The binder covered a patch of a helix-turn-helix protein made up of the end of one helix, the loop after it, the start of the next helix and one face of a later helix. The binder was a nanobody, numbered here sequentially along its chain. All structures and binding effects were model predictions, not experimental findings.

Target sequence: MFKVLLNRDNLEKAMLRHNLSRKLLAKKIGITPSYLCRILNGKQAPTAAVRQTLLDYFKSYSFDDLFTIEENGDG

Starting nanobody: EVQLVESGGGLVQPGGSLRLSCAASGRTDSIALLGWFRQAPGKGRELVASINAIVGSTYYPDSVEGRFTISRDNAKRMVYLQMNSLRAEDTAVYYCAAAKYIDDADDPDYWGQGTQVTVSS

Folding the sequences together gives this model.
Amino acid sequence: MFKVLLNRDNLEKAMLRHNLSRKLLAKKIGITPSYLCRILNGKQAPTAAVRQTLLDYFKSYSFDDLFTIEENGDG
Amino acid sequence: EVQLVESGGGLVQPGGSLRLSCAASGRTDSIALLGWFRQAPGKGRELVASINAIVGSTYYPDSVEGRFTISRDNAKRMVYLQMNSLRAEDTAVYYCAAAKYIDDADDPDYWGQGTQVTVSS
Repeated sequence: MFKVLLNRDNLEKAMLRHNLSRKLLAKKIGITPSYLCRILNGKQAPTAAVRQTLLDYFKSYSFDDLFTIEENGDG
Repeated sequence: EVQLVESGGGLVQPGGSLRLSCAASGRTDSIALLGWFRQAPGKGRELVASINAIVGSTYYPDSVEGRFTISRDNAKRMVYLQMNSLRAEDTAVYYCAAAKYIDDADDPDYWGQGTQVTVSS
């Protein structure tokens, strides 16, 4: 089974280019800061709706720029 | 504080089209999620379309991708669901829904009363 995780390094670089803090990005895309923190740290996979929102917000970034597709590991 | 009223449901033949409307009123300035859910008899509610009211991003599950389109008219405070190529499995009560954040698109804060869509030959 596969899951889609946020590419933390690439998103943080995008945030720096746009002068965005985590709190400000969360506000600009309509999520809570705590949700953004969890998906940045890999503790939660972003939903498909959130993934689409990030792609639309960072229009110069592709799916492969912002996300990684990972196979669910063993426990 | 947010009221949602759906309309536009009805009986349609397979392959047909319907457009659902949702009038939003009240304190809508803090809403980040607008969406449509459906519930078939004996089943749970499922998301069929959502729009991020801040960014404009839309999302559709695979079951309706390419057939359903969500849109909005901010001046009229309306949300629409255009449903094309309807199938019998699309028969359900359709609900307009809204939330302050898109974190939990599966559990919105506000719901309309629902409008019945029946796809039958």

Initially, the binder's CDR1 touched target G30, CDR3 lay along the G30–T32 loop, and CDR2 reached I29 and the helix spanning A48–D56. Each variant was compared with the reference, the best design up to that point.

## Variant 1: Y59E

Binder Y59, in CDR2, packed against target A48 and A49. Predicted affinity after Y59E was greatly reduced, and no reliable complex emerged. Two alanines offer a nonpolar surface that probably suited an aromatic ring better than a carboxylate.

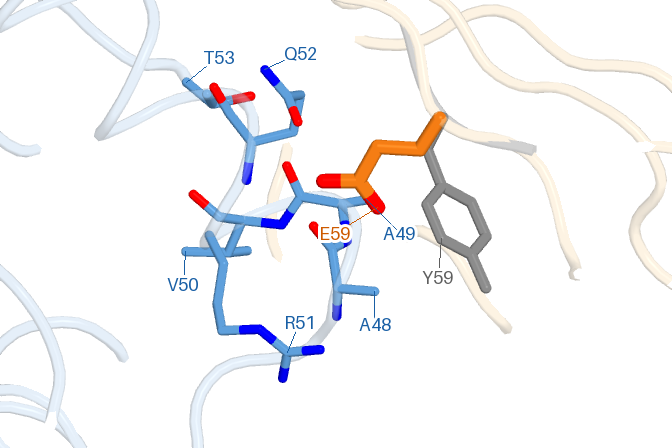
Y59E, superimposed on the earlier pose, near target A48, A49 and Q52, with the old side chain gray, the new one orange and target residues blue. Only one of the repeated predictions is pictured each time, with dashes for its possible hydrogen bonds; the text goes by what most predictions agree on, which may be fewer bonds.

## Variant 2: Y101M

In CDR3, binder Y101 rested on target I31 and T32. Y101M was predicted to weaken binding severely, leaving the binder's placement uncertain. Flexible methionine may have been a poor substitute for a broad, rigid ring against this loop.

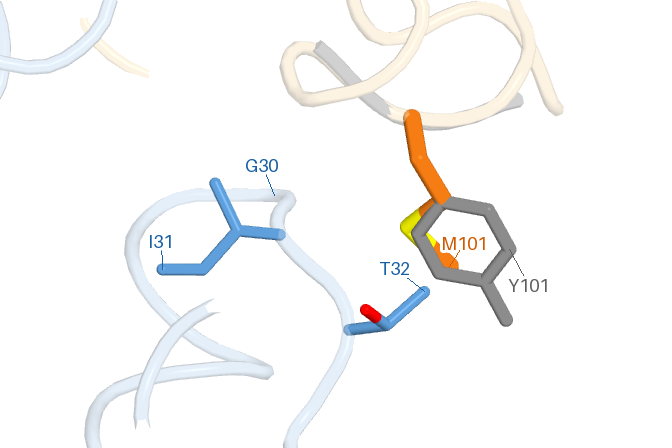
Y101M beside target G30, I31 and T32.

## Variant 3: D103E

Binder D103, in CDR3, packed against target I31, T32 and Y35 and hydrogen-bonded to the backbone and side chain of T32. For D103E, the prediction was stronger binding, and this variant became the reference.

Glutamate kept all those contacts. Binder I102 traded target I31 for A49, and binder Y59 lost A49. The extra methylene may have let the carboxylate engage T32 with CDR3 seated more comfortably.

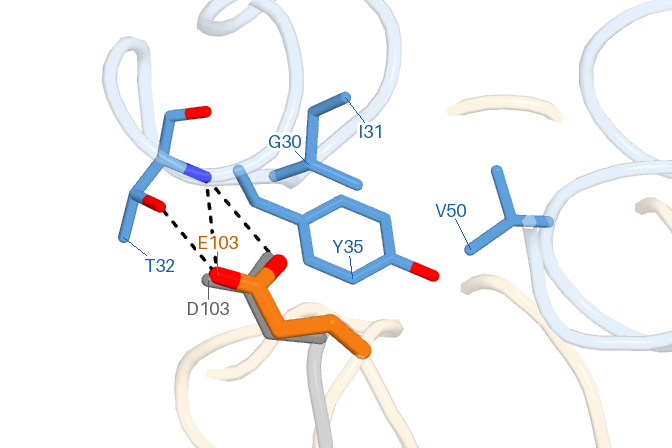
D103E with target I31, T32 and Y35.

## Variant 4: S57E

Binder S57, in CDR2, lay against target Q52, T53 and D56 and hydrogen-bonded to D56. Modelled affinity after S57E fell sharply, with no dependable pose. Glutamate was probably too long for this site, and it also replaced a hydrogen-bond donor with a negative charge beside an aspartate.

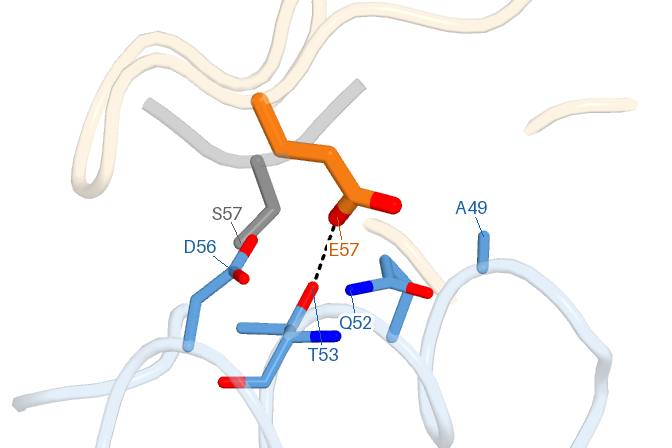
S57E facing target Q52, T53 and D56.

## Variant 5: E103L

Binder E103 touched target I31, T32 and Y35 and made hydrogen bonds to T32. E103L was predicted to impair binding heavily, and the complex could not be modelled with confidence. Leucine's side chain cannot form hydrogen bonds, which suggested that nonpolar packing alone was insufficient here.

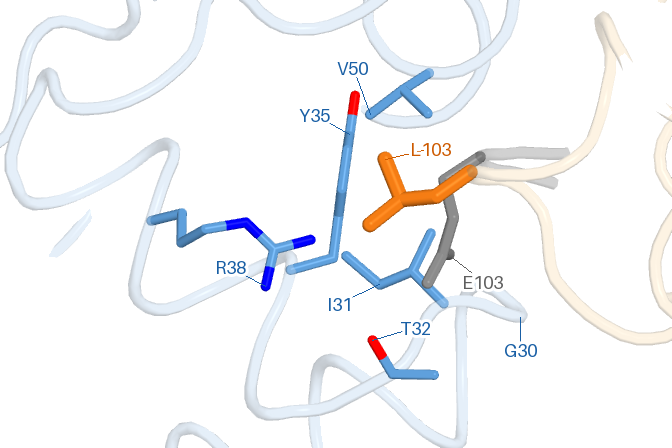
E103L, superimposed on the earlier pose, near target I31, T32 and Y35.

## Variant 6: I54V

Binder I54, in CDR2, only grazed target K27–G30. For I54V, the calculation indicated weaker binding. Valine packed against target K28, while binder S57 lost its contact with Q52. The smaller side chain may have shifted CDR2 toward K28 at the expense of its fit on the later helix.

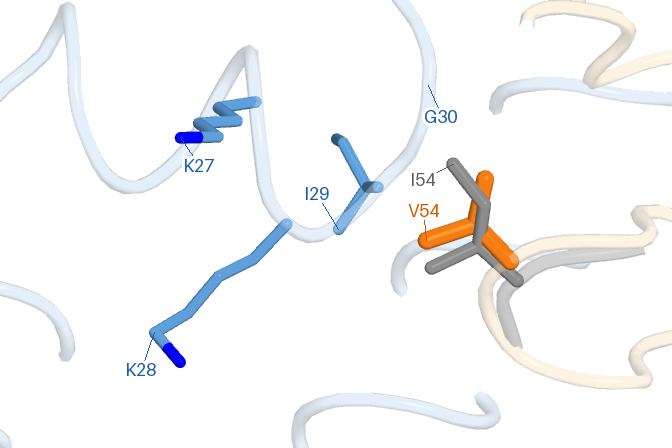
I54V alongside target K27–G30.

## Variant 7: N52A/K100Q

Binder N52, in CDR2, hydrogen-bonded to target T53 and the I29 backbone, while K100, in CDR3, brushed G30. Predicted affinity after N52A/K100Q was reduced.

Alanine lost both hydrogen bonds and scarcely reached T53, and Q100 remained peripheral. Binder I54, V55 and I102 gained contacts with target K28, Y57 and T53, respectively, while E103 stopped packing on T32. Losing the asparagine's bridge was the likelier cause, although neither replacement was tested alone.

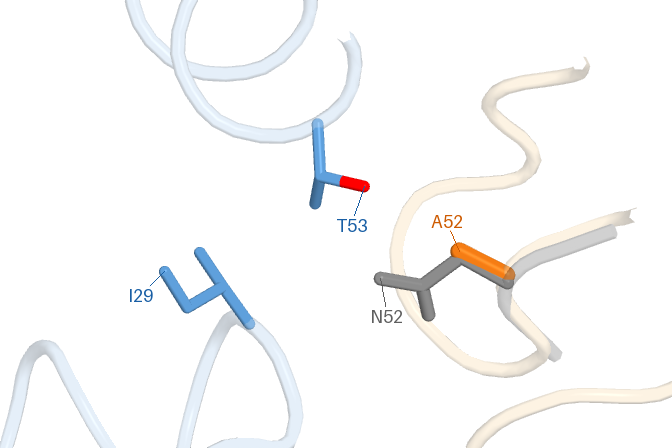
N52A near target I29 and T53.

## Variant 8: Y59V/E103M

Binder Y59 touched target A48, and E103 held the hydrogen bonds to T32. Y59V/E103M was expected to weaken binding greatly, and it gave no credible pose. Removing either the ring or the carboxylate could have been responsible, since both positions had already proved sensitive.

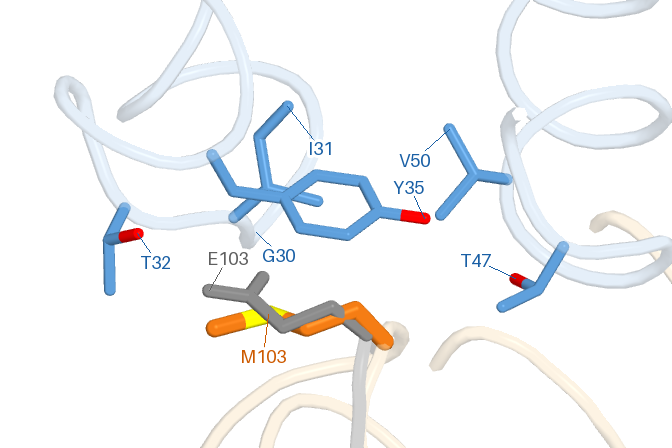
E103M near target I31, T32 and Y35.

## Variant 9: T58W/E103S

Binder T58, in CDR2, made only glancing contact with target Q52, whereas E103 engaged I31, T32 and Y35. For T58W/E103S, the prediction was far weaker binding, without a well-defined complex. Serine, though polar, was probably too short to stand in for the carboxylate, but the bulky tryptophan may also have interfered.

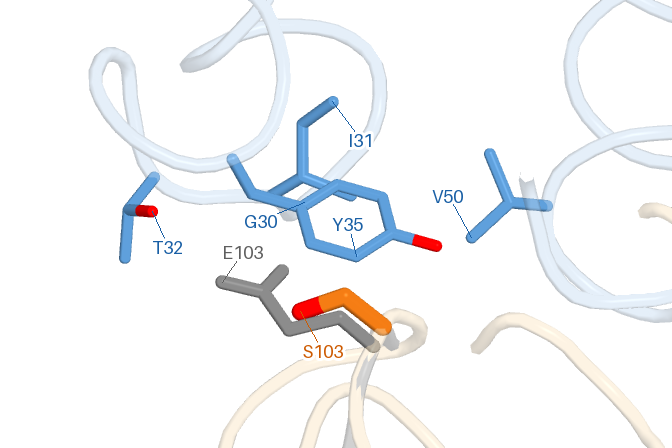
E103S beside target I31, T32 and Y35.

## Variant 10: S57N/Y59F

Binder S57 contacted target Q52, T53 and D56, hydrogen-bonding to the last, and Y59 lay on A48. Computed affinity after S57N/Y59F was lower.

N57 hydrogen-bonded to both T53 and D56 but no longer touched Q52, while F59 packed on A48 and Q52. These contacts did not readily explain the decline. The larger residue at 57 or the missing hydroxyl at 59 could each have contributed.

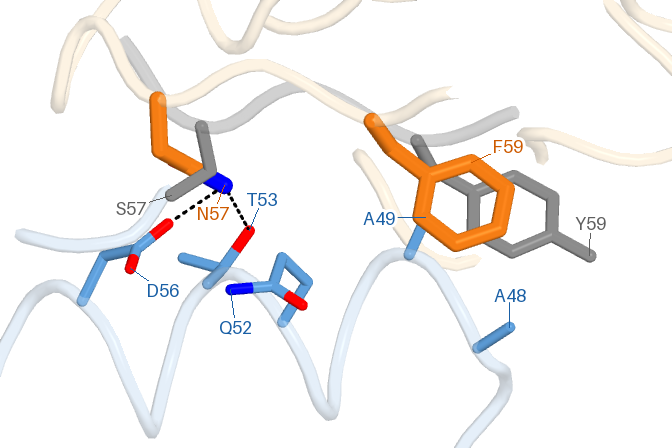
S57N/Y59F along target A48, Q52, T53 and D56.

## Variant 11: A32M/N52P

Binder A32, in CDR1, sat against target G30, and N52 bridged I29 and T53. A32M/N52P was predicted to weaken binding drastically, with no trustworthy placement. Methionine may have crowded the close approach to glycine, while proline would remove the bridging amide and could distort CDR2. Their effects could not be separated.

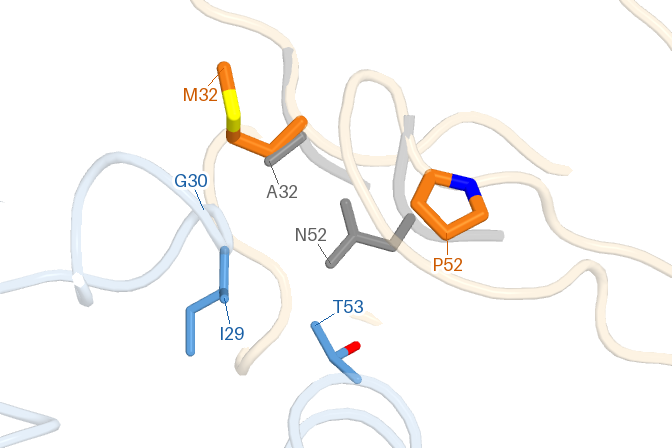
A32M/N52P around target I29, G30 and T53.

## Variant 12: I102V

Binder I102, in CDR3, packed on target A49 and V50 and formed a backbone-to-backbone hydrogen bond with G30. For I102V, the calculation pointed to stronger binding, and the replacement joined D103E in the reference.

Valine preserved these interactions and also packed on G30. Binder E103 lost its packing on T32 but kept the hydrogen bonds. Removing one carbon plausibly let CDR3 settle closer to the glycine.

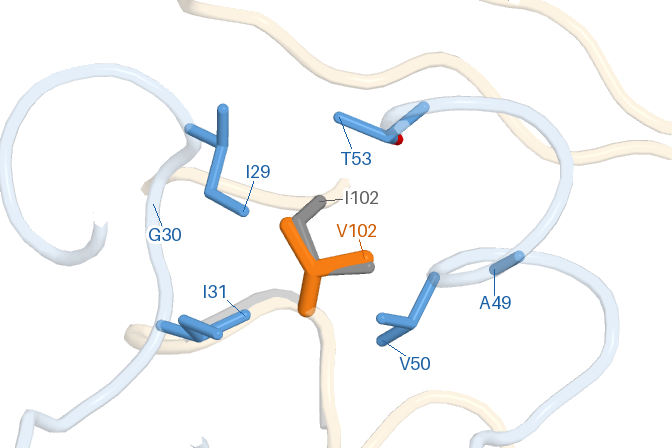
I102V among target G30, A49 and V50.

## Variant 13: I54L/D107N

Binder I54 skimmed target K27–G30, and D107, in CDR3, had no persistent contact with the target. Predicted affinity after I54L/D107N was improved, and both replacements were carried forward.

L54 remained marginal and N107 made no lasting contact, so the interface did not explain the gain. An effect on loop shape or overall charge was possible, but neither replacement could be credited individually.

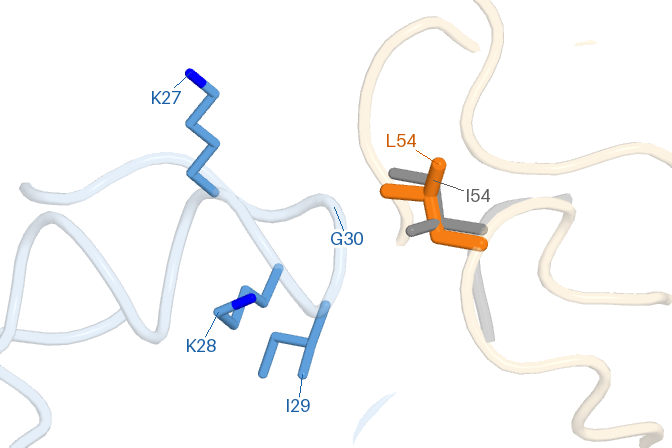
I54L next to target K27–G30.

## Variant 14: N52H/L54Y

Binder N52 hydrogen-bonded to target I29 and T53, while L54 lightly touched K27–G30. N52H/L54Y was predicted to weaken binding.

Histidine retained the bond to the I29 backbone but merely packed against T53, and Y54 packed on K28. Binder V55 lost contact with I29, and S57 with T53. One or both of the larger rings may have displaced CDR2.

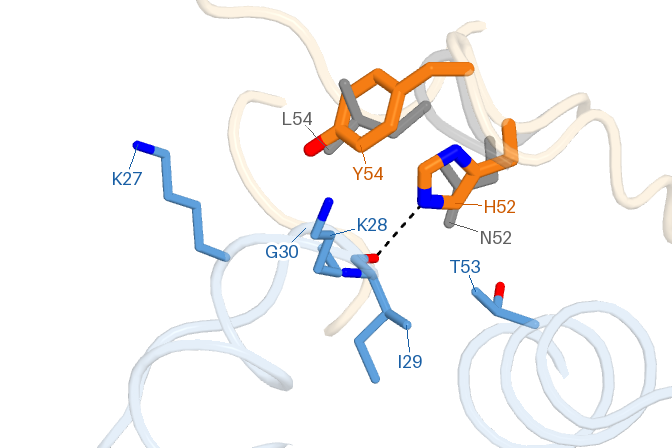
N52H/L54Y near target K28, I29 and T53.

## Variant 15: N52V/S57P

Binder N52 and S57 supplied the hydrogen bonds from CDR2 to target I29, T53 and D56. For N52V/S57P, the prediction was a large loss of binding, and the pose was unresolved. Neither new side chain can donate a hydrogen bond, so the loop probably lost its polar anchors, and proline may also have strained it.

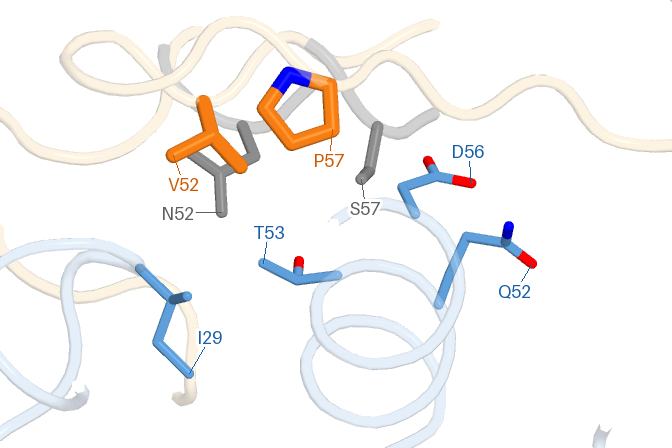
N52V/S57P with target I29, Q52, T53 and D56.

## Variant 16: Y101T/E103L

Binder Y101 covered target I31 and T32, while E103 packed on I31 and Y35 and hydrogen-bonded to T32. Modelled affinity after Y101T/E103L was much reduced, and no convincing complex formed. E103L had been severely damaging alone, so this result said little about threonine at 101.

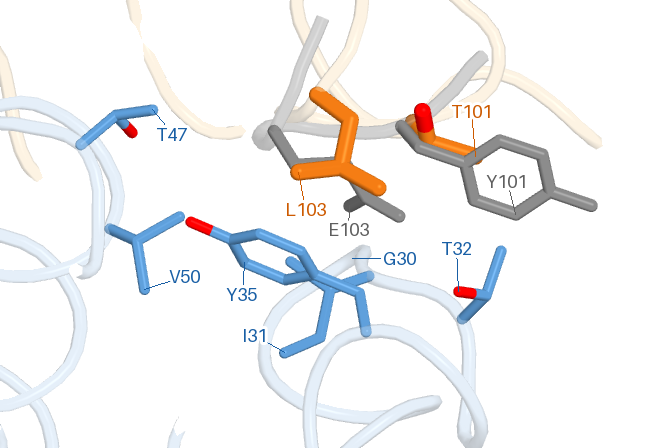
Y101T/E103L beside target I31, T32 and Y35.

## Variant 17: S57Q

Binder S57 still lay against target Q52, T53 and D56, with its hydrogen bond to D56. S57Q was predicted to weaken binding greatly, and the binder could not be placed reliably. Glutamine is neutral yet fared as poorly as glutamate, which suggested that length, rather than charge alone, limited this position.

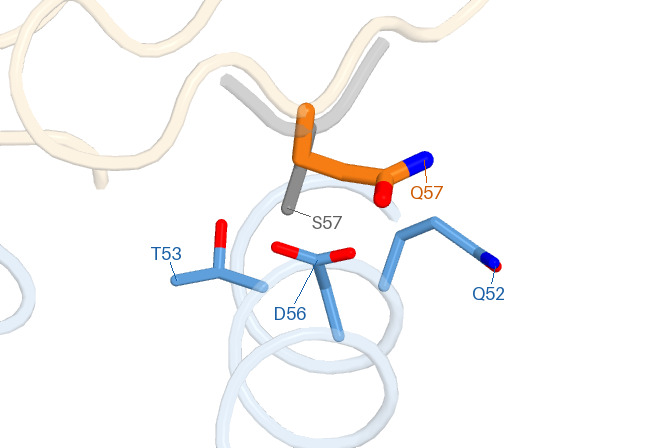
S57Q facing target Q52, T53 and D56.

## The resulting design

The best design was variant 13, carrying I54L/I102V/D103E/D107N. Its predicted binding was far better than that of the starting nanobody, and its interface was modelled with confidence.

Final sequence: EVQLVESGGGLVQPGGSLRLSCAASGRTDSIALLGWFRQAPGKGRELVASINALVGSTYYPDSVEGRFTISRDNAKRMVYLQMNSLRAEDTAVYYCAAAKYVEDADNPDYWGQGTQVTVSS

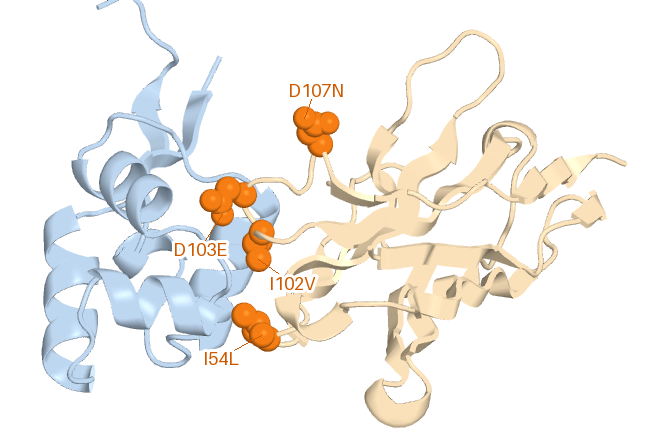
The final complex, with the target pale blue, the binder pale orange and side chains that differ from the start as orange spheres.

## What the predictions favored

Against the target's G30–T32 loop, the predictions favored three adjacent CDR3 residues. These were tyrosine at binder 101 covering I31 and T32, a compact valine at 102 touching A49 and V50 with its backbone bonded to G30, and a carboxylate at 103 hydrogen-bonding to T32. Glutamate there was preferred to aspartate. Binder A32 in CDR1 also rested on G30, although it was never varied alone.

In CDR2, they favored asparagine at binder 52 bridging target I29 and T53, a small hydrogen-bond donor at 57 facing D56, and tyrosine at 59 over A48. Binder V55, never replaced, packed on I29, T53 and D56. Leucine at 54 and asparagine at 107 were supported only as a pair.

The changes to avoid were long side chains at binder 57, loss of the carboxylate at 103, and loss of the ring at 59 or 101. Every variant that replaced N52 also fared worse, though each carried a second replacement. Added contacts were not enough in themselves: new packing on target K28 appeared only in variants with weaker predicted binding.